Nanobody variants against ADP-ribose pyrophosphatase

The surface of ADP-ribose pyrophosphatase that this nanobody (VHH) covers is made mostly of loops, rich in proline, glycine and arginine, with a few strand residues alongside. All structures and binding outcomes here are computational predictions, computed by a model and not measured.

Target sequence: MGRRCRMGEFPRPALTADAALVRHGDTGWEILLVKRGRPPFAGRWALPGGFVDEYEPPEDAARRELEEETGIRFDGPLALVGVYGGPGRDPRGWTVSVVFAGIADADDLGAATAGDDADDAAWHPLESVPDLAFDHADIVSDVRRWLGREQRV

Starting nanobody: EVQLVESGGGLVQPGGSLRLSCAASGFIDRLVSVGWFRQAPGQEREFVALITIRGGITDYEDSAKGRFTISRDNAKNTVYLQMNSLKPEDTGVYFCAAKEYKSYLTEEYDYWGQGTQVTVSS

Modelled complex:
Amino acid sequence: MGRRCRMGEFPRPALTADAALVRHGDTGWEILLVKRGRPPFAGRWALPGGFVDEYEPPEDAARRELEEETGIRFDGPLALVGVYGGPGRDPRGWTVSVVFAGIADADDLGAATAGDDADDAAWHPLESVPDLAFDHADIVSDVRRWLGREQRV
Amino acid sequence: EVQLVESGGGLVQPGGSLRLSCAASGFIDRLVSVGWFRQAPGQEREFVALITIRGGITDYEDSAKGRFTISRDNAKNTVYLQMNSLKPEDTGVYFCAAKEYKSYLTEEYDYWGQGTQVTVSS
């Protein structure tokens, strides 16, 4: 073992899953973000997401957390953007996040946002996102590259 | 156990500067982040800034942005808070706090220093 491993126990990070939901709005591509209310990163925006539950597939966790935090139920395809586990990415502890991206239809989301975009969730221009929590600025850069690939066909 | 010792507090005029230090000792290999908090008399402890030990990711309370800089010297196991353009509302006891990497399910920090007084006289 490279790092120390005790008998019957393996070191493991907490696992989270995040959802990068994008849509094509009237003025360009937008990404759905949530605003953090408490430290760390109070007042900064983040991708919807959270801890993966016991026996829960990460993709399902991403959809669940998206709905819990924004009220948006997204049933479309999710693609893996990446796995983010750099040391120190999360001041709360050792975490690894699996990040998925999806493209929403503007018509569906128009109906979904009528009741749920009041406080801590909003669509932001993908090209000019606000200050982001954790390592989410790097993640959004990867989402832009992913989206560029999806549009080339 | 981890012990945290703050230093560098004092009395300063508005517009002045101070540099706080937080020296960590003990079983520090498990730390993921170090933060600074302040407490004015009769008030709750408030977040000021944090830095991650292995990545240098930082966060600041809104009023500290642009005035305060948190940094680390891992060789000395010390975290610094450079405070510039100090205001009377920055007055309080400043506490250093550290979080272990396995405490990700709680907002509370695991270890606390005893504090250092910062007074900005008007």

Residues are numbered sequentially along each chain, not by an antibody scheme. Every replacement is made in the binder, and each mutant is compared with the parent sequence, meaning the best design up to that point.

1. What happens with I to D at position 57 together with Y to V at position 101? In CDR2, I57 rests against target F41 and R89, while Y101 in CDR3 lies against target W94 and shares a backbone hydrogen bond with it. The mutant is far less likely to bind, by the model, and the parent sequence stays. No reliable placement on the target emerges, so contacts cannot explain the result, and neither replacement can be blamed alone.

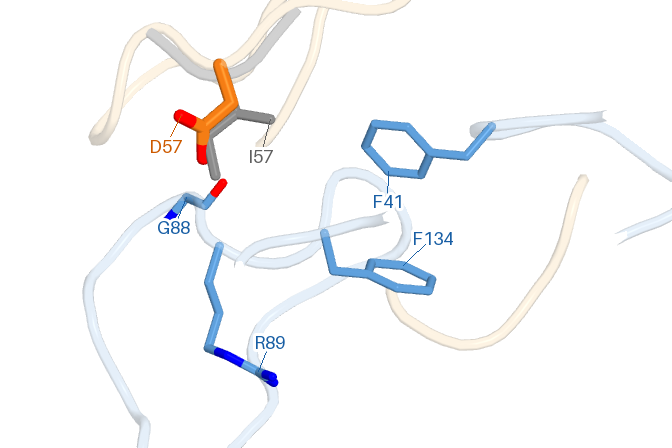
I to D at position 57 is laid onto the parent's pose near target F41, G88 and R89, with the old side chain gray, the new one orange and target residues blue. Throughout, dashed lines are the polar contacts of just the one model drawn; a bond that most other predictions lack is treated as absent in the text.

2. How does Y to T at position 101 fare alone? The replacement removes the ring that lies against target W94. The predicted effect is about neutral, and the parent sequence is kept. T101 only grazes target G93 and W94, without the backbone hydrogen bond, while binder V32 gains a contact with target P91. This suggests that the tyrosine's contacts are dispensable or easily offset.

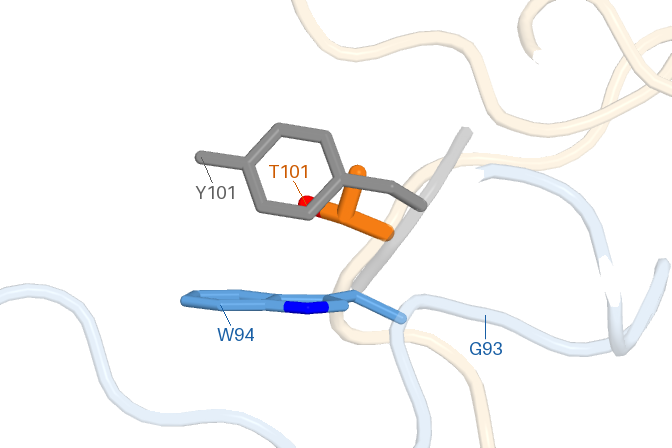
Y to T at position 101 is shown with target G93 and W94.

3. What does S to A at position 33 do? This CDR1 serine sits against target P91 and hydrogen bonds to its backbone. The predicted effect is negative, so serine stays. A33 hardly reaches P91, and binder V32, F47 and L50 lose their respective contacts with target G93, P39 and P40, although binder K99 gains a hydrogen bond to the P91 backbone. The serine hydroxyl probably helps seat the surrounding interface.

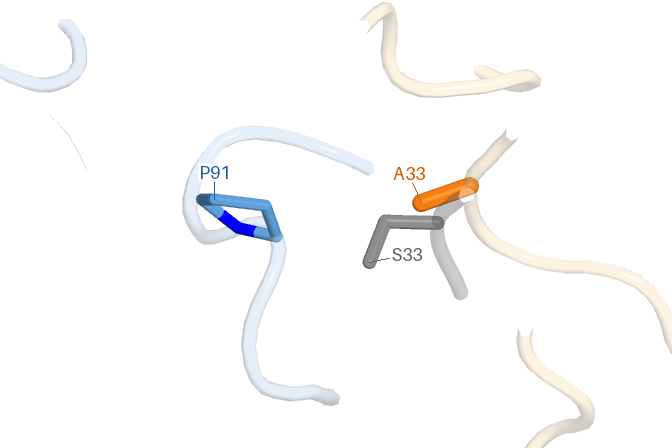
S to A at position 33 is shown beside target P91.

4. What follows from K to I at position 99? In CDR3, K99 lies along target R92 and hydrogen bonds to its backbone. By the model, this mutant is more likely to bind, and it becomes the parent sequence. I99 keeps the packing without the hydrogen bond. Elsewhere, binder R54 gains a backbone hydrogen bond with target G88, and binder Y101 and E107 now touch target P11 and P40, respectively. A plausible reason is that isoleucine meets the hydrocarbon part of the arginine without bringing a second positive charge close to it.

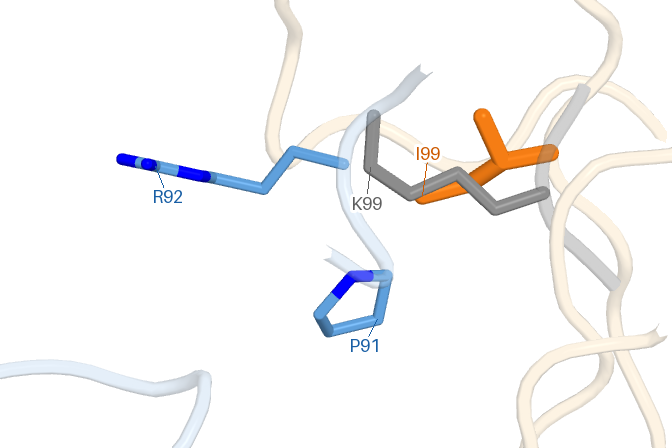
K to I at position 99 appears with target P91 and R92.

5. Does E to D at position 107 make a difference? E107, in CDR3, forms a salt bridge with target R38 and touches target P40 and R92. Predicted binding is essentially unchanged, and the replacement is not carried forward. The shorter D107 only brushes target R38, P39 and R92, which suggests that the salt bridge contributes little.

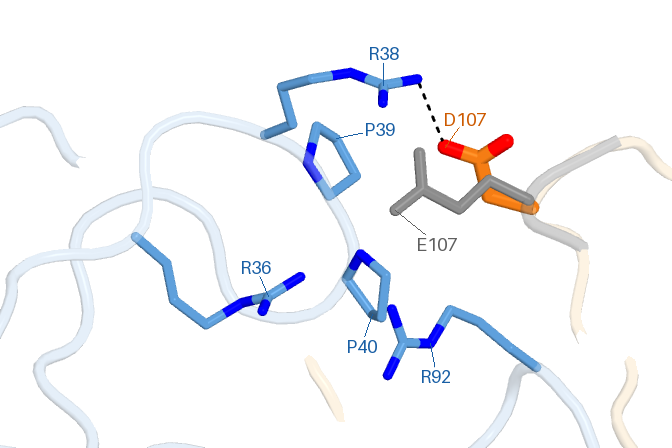
E to D at position 107 is shown among target R38, P39, P40 and R92.

6. What about S to T at position 33? The serine supplies both packing and a hydrogen bond at target P91. The model finds the mutant about as likely to bind as the parent sequence, which is retained. T33 makes both contacts, consistent with a site that favors a hydroxyl and has room for an extra methyl group.

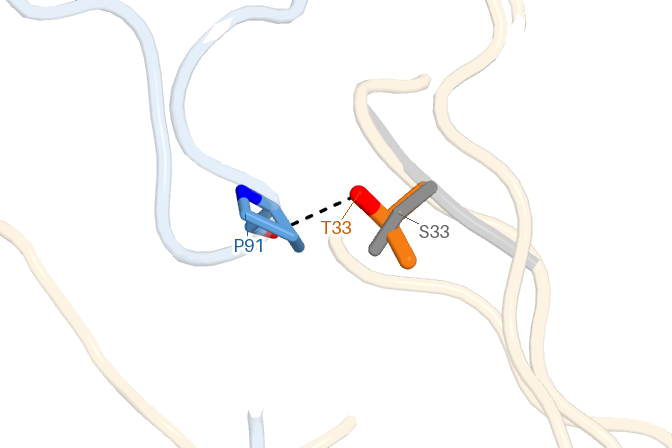
S to T at position 33 appears next to target P91.

7. How does the interface respond to L to Y at position 50? This CDR2 leucine sits against two target prolines, P40 and P91. The predicted effect is strongly negative, and leucine stays. The model cannot place the mutant with confidence, leaving no new contacts to read. One possibility is that the long, rigid tyrosine does not fit where the two target loops meet the binder.

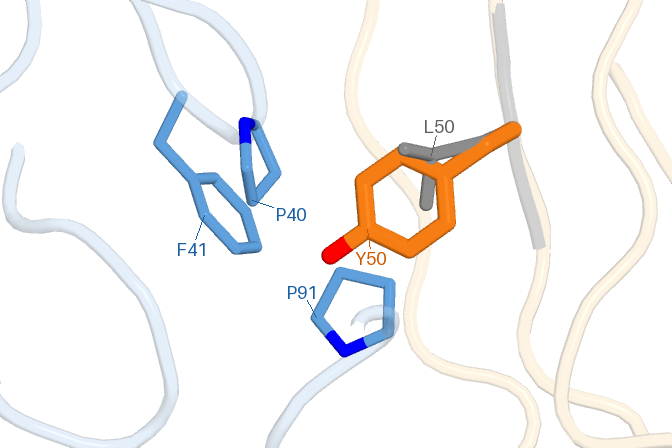
L to Y at position 50 is laid onto the parent's pose beside target P40, F41 and P91.

8. What comes of V to T at position 32? In CDR1, V32 rests on target G93. The mutant is less likely to bind, by the model, and is set aside. T32 makes only glancing contact with target P91 and G93. Threonine is close to valine in shape, so the cost may lie in putting a hydroxyl where a methyl group covers the target loop.

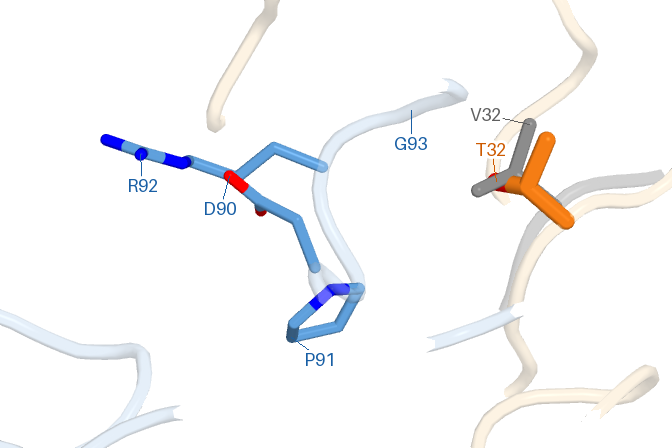
V to T at position 32 is shown with target D90, P91, R92 and G93.

9. What happens when D to I at position 59 is paired with L to H at position 105? D59, in CDR2, touches target F41 and hydrogen bonds to its backbone, while L105, in CDR3, contacts target A14, R92, G93 and T95. Together the replacements have a large negative predicted effect, and neither is kept. There is no dependable model of the complex. Isoleucine cannot make the side-chain hydrogen bond and histidine is more polar than leucine, but this mutant cannot separate the two effects.

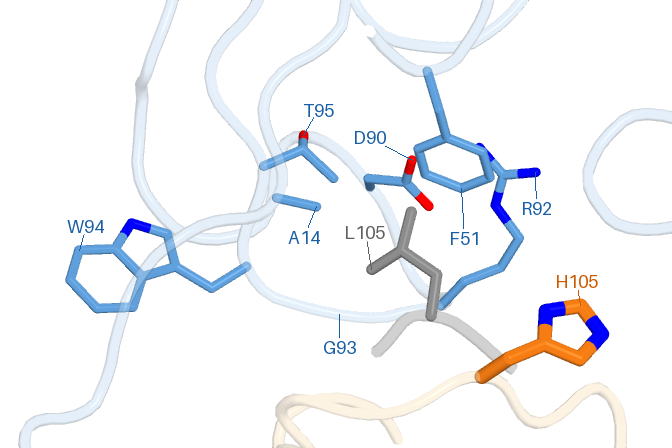
L to H at position 105 is laid onto the parent's pose among target A14, F51, R92, G93 and T95.

10. What does D to L at position 59 do by itself? The aspartate bonded to the backbone of target F41 gives way to a nonpolar side chain of similar shape. The model rates this mutant far less likely to bind, so the parent sequence stands. The mutant's position on the target is uncertain, but the likely cause is the missing carboxylate, which can accept a hydrogen bond from a backbone amide.

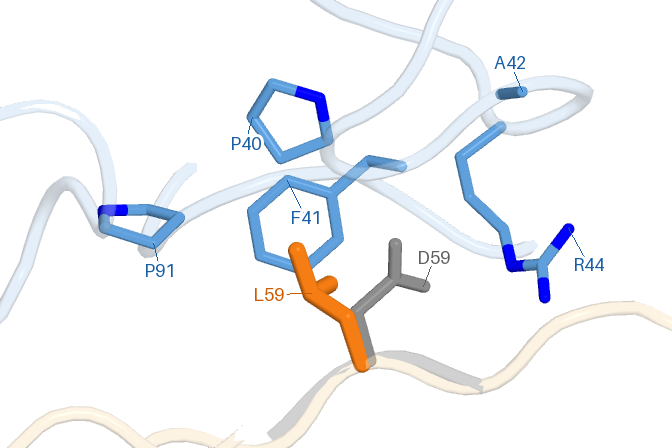
D to L at position 59 is laid onto the parent's pose near target P40, F41, A42 and R44.

11. How does L to V at position 105 compare? The leucine fits against target A14, R92, G93 and T95. The prediction barely moves, and the parent sequence keeps leucine. V105 holds on to target A14 and R92 and trades G93 and T95 for target F51. This patch seems to accept a smaller nonpolar side chain.

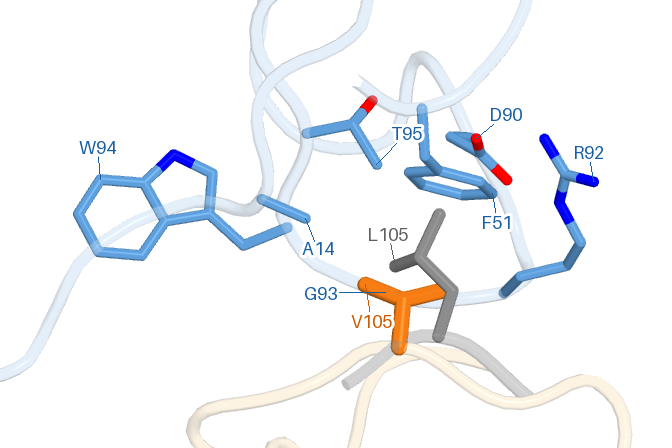
L to V at position 105 is shown with target A14, F51, R92, G93 and T95.

12. What is the effect of I to Q at position 57? The isoleucine leans on target F41 and R89. In the prediction the effect is negative, and the mutant is dropped. Q57 still touches R89 and adds a hydrogen bond to the backbone of target G88, but it loses F41. The new polar contact apparently does not make up for the nonpolar packing.

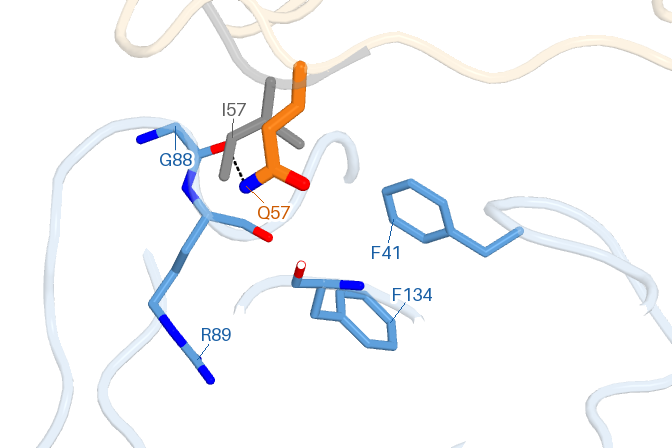
I to Q at position 57 appears with target F41, G88 and R89.

13. Where does D to G at position 59 lead? This removes the side chain that touches target F41 and bonds to its backbone. Binding is far less likely, by the model, and aspartate stays. No trustworthy arrangement of the complex results. The lost hydrogen bond is again a reasonable explanation, perhaps compounded by the flexibility of glycine.

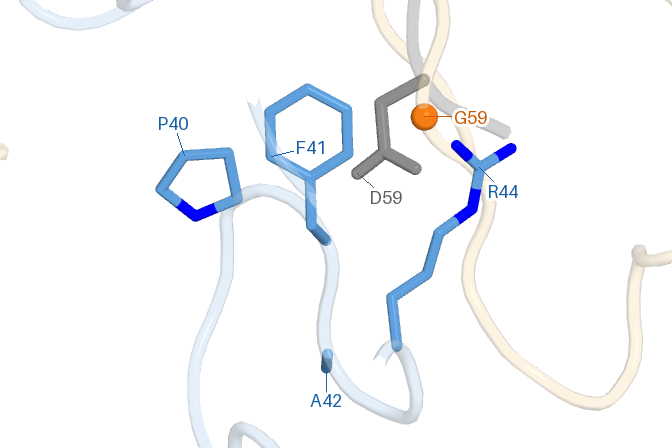
D to G at position 59 is laid onto the parent's pose by target P40, F41, A42 and R44.

14. What do L to V at position 50 and E to W at position 107 do together? L50 touches target P40 and P91, while E107 pairs with target R38 and contacts target P40 and R92. The predicted effect is positive, and both replacements enter the parent sequence. V50 touches only P91, and W107 gives up the salt bridge to spread across target P39, P40, P91 and R92. Aromatic rings often pack well on proline, and the smaller valine may leave room for the tryptophan, but neither replacement can be credited alone.

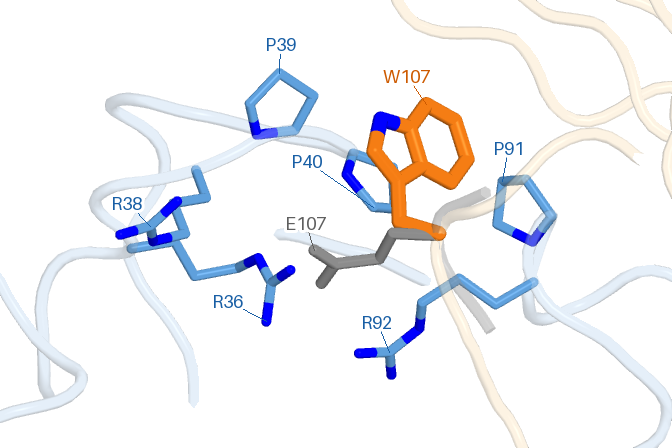
E to W at position 107 is shown among target R38, P39, P40, P91 and R92.

15. How does Y to Q at position 101 turn out? In the current parent sequence, Y101 touches target P11 and W94 and hydrogen bonds to the backbone of target R12. The modelled chance of binding is much the same, so tyrosine remains. Q101 bonds to the W94 backbone instead. Binder V32 gains contact with target P91, binder K65 forms a salt bridge with target D131, and binder F47 loses target P39. These gains and losses may roughly cancel.

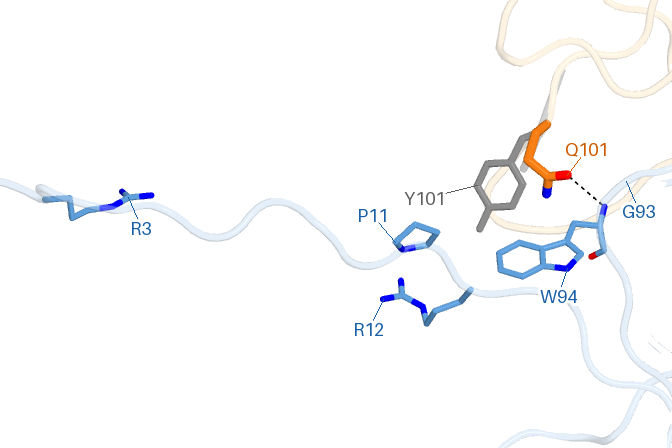
Y to Q at position 101 appears with target P11, R12, G93 and W94.

16. What results from D to W at position 59? A large aromatic side chain takes the place of the aspartate that bonds to the backbone of target F41. The predicted effect is strongly negative, and the parent sequence is unchanged. W59 lies against target P40, F41 and A42 without that hydrogen bond. The binder shifts, and its F47 and Y101 lose touch with target P39 and P11, respectively. Added packing appears to be no substitute for the aspartate's polar contact.

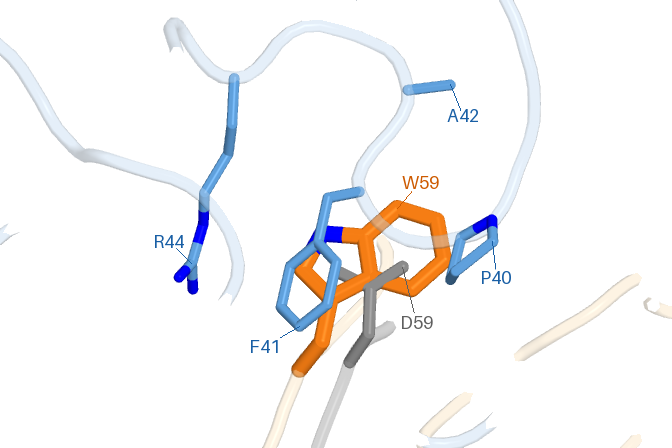
D to W at position 59 is shown with target P40, F41, A42 and R44.

17. What does L to P at position 105 bring? The leucine now contacts target A14, F51, R92, G93 and T95. The mutant is more likely to bind, by the model, and becomes the parent sequence. P105 touches the same residues, and binder W107 loses target P91, so the contacts do not explain the gain. Proline restricts the backbone and may hold CDR3 in a shape that suits this surface.

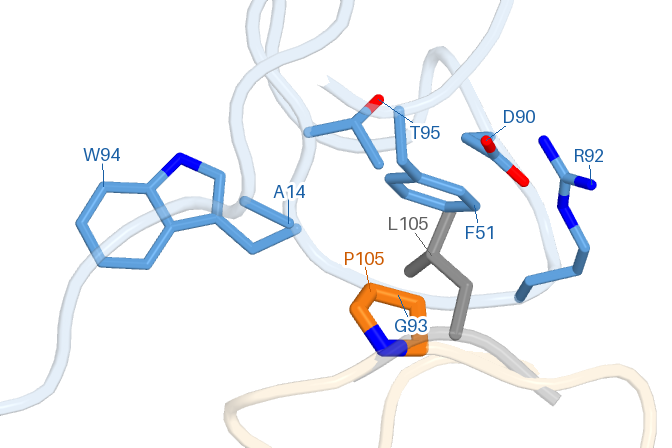
L to P at position 105 appears among target A14, F51, R92, G93 and T95.

The best design overall is mutant 17, which the model finds far more likely to bind than the starting nanobody, with a confidently predicted interface. It carries L to V at position 50, K to I at position 99, L to P at position 105 and E to W at position 107.

Final nanobody: EVQLVESGGGLVQPGGSLRLSCAASGFIDRLVSVGWFRQAPGQEREFVAVITIRGGITDYEDSAKGRFTISRDNAKNTVYLQMNSLKPEDTGVYFCAAIEYKSYPTWEYDYWGQGTQVTVSS

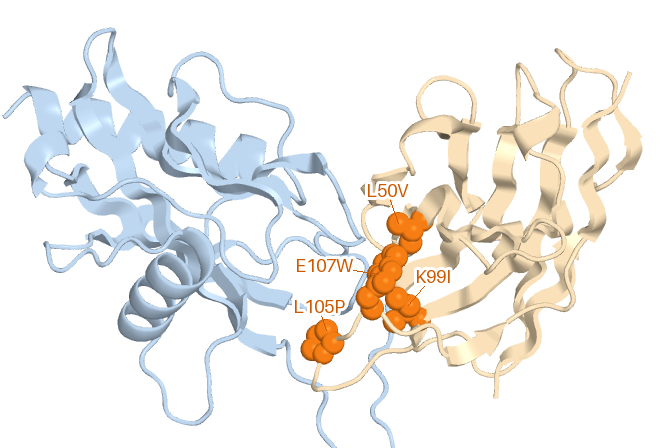
The whole final complex is shown with the target pale blue, the binder pale orange and the side chains that differ from the start as orange spheres.

The predictions favor a binder that hydrogen bonds to the backbone of the target's loops with short side chains. The clearest case is aspartate at position 59, facing target F41, where leucine, glycine and tryptophan each carry a large predicted cost. At position 33, facing target P91, they favor the hydroxyl of serine or threonine over alanine. Binder T52 and R54 also bond to the backbone of target G88, though no mutant tests them.

Around these bonds, the predictions favor nonpolar packing: valine at position 32 on target G93, isoleucine at position 57 beside target G88, isoleucine in place of lysine at position 99 against target R92, and proline at position 105 by target A14 and F51. Valine at position 50 and tryptophan at position 107 are favored as a pair against the target's prolines. Position 101 is more permissive, accepting threonine or glutamine, and the salt bridge to target R38 appears dispensable. The changes to avoid, by the model, are giving up the aspartate at position 59 or the hydroxyl at position 33, putting a bulky tyrosine at position 50, and making position 32 or 57 polar.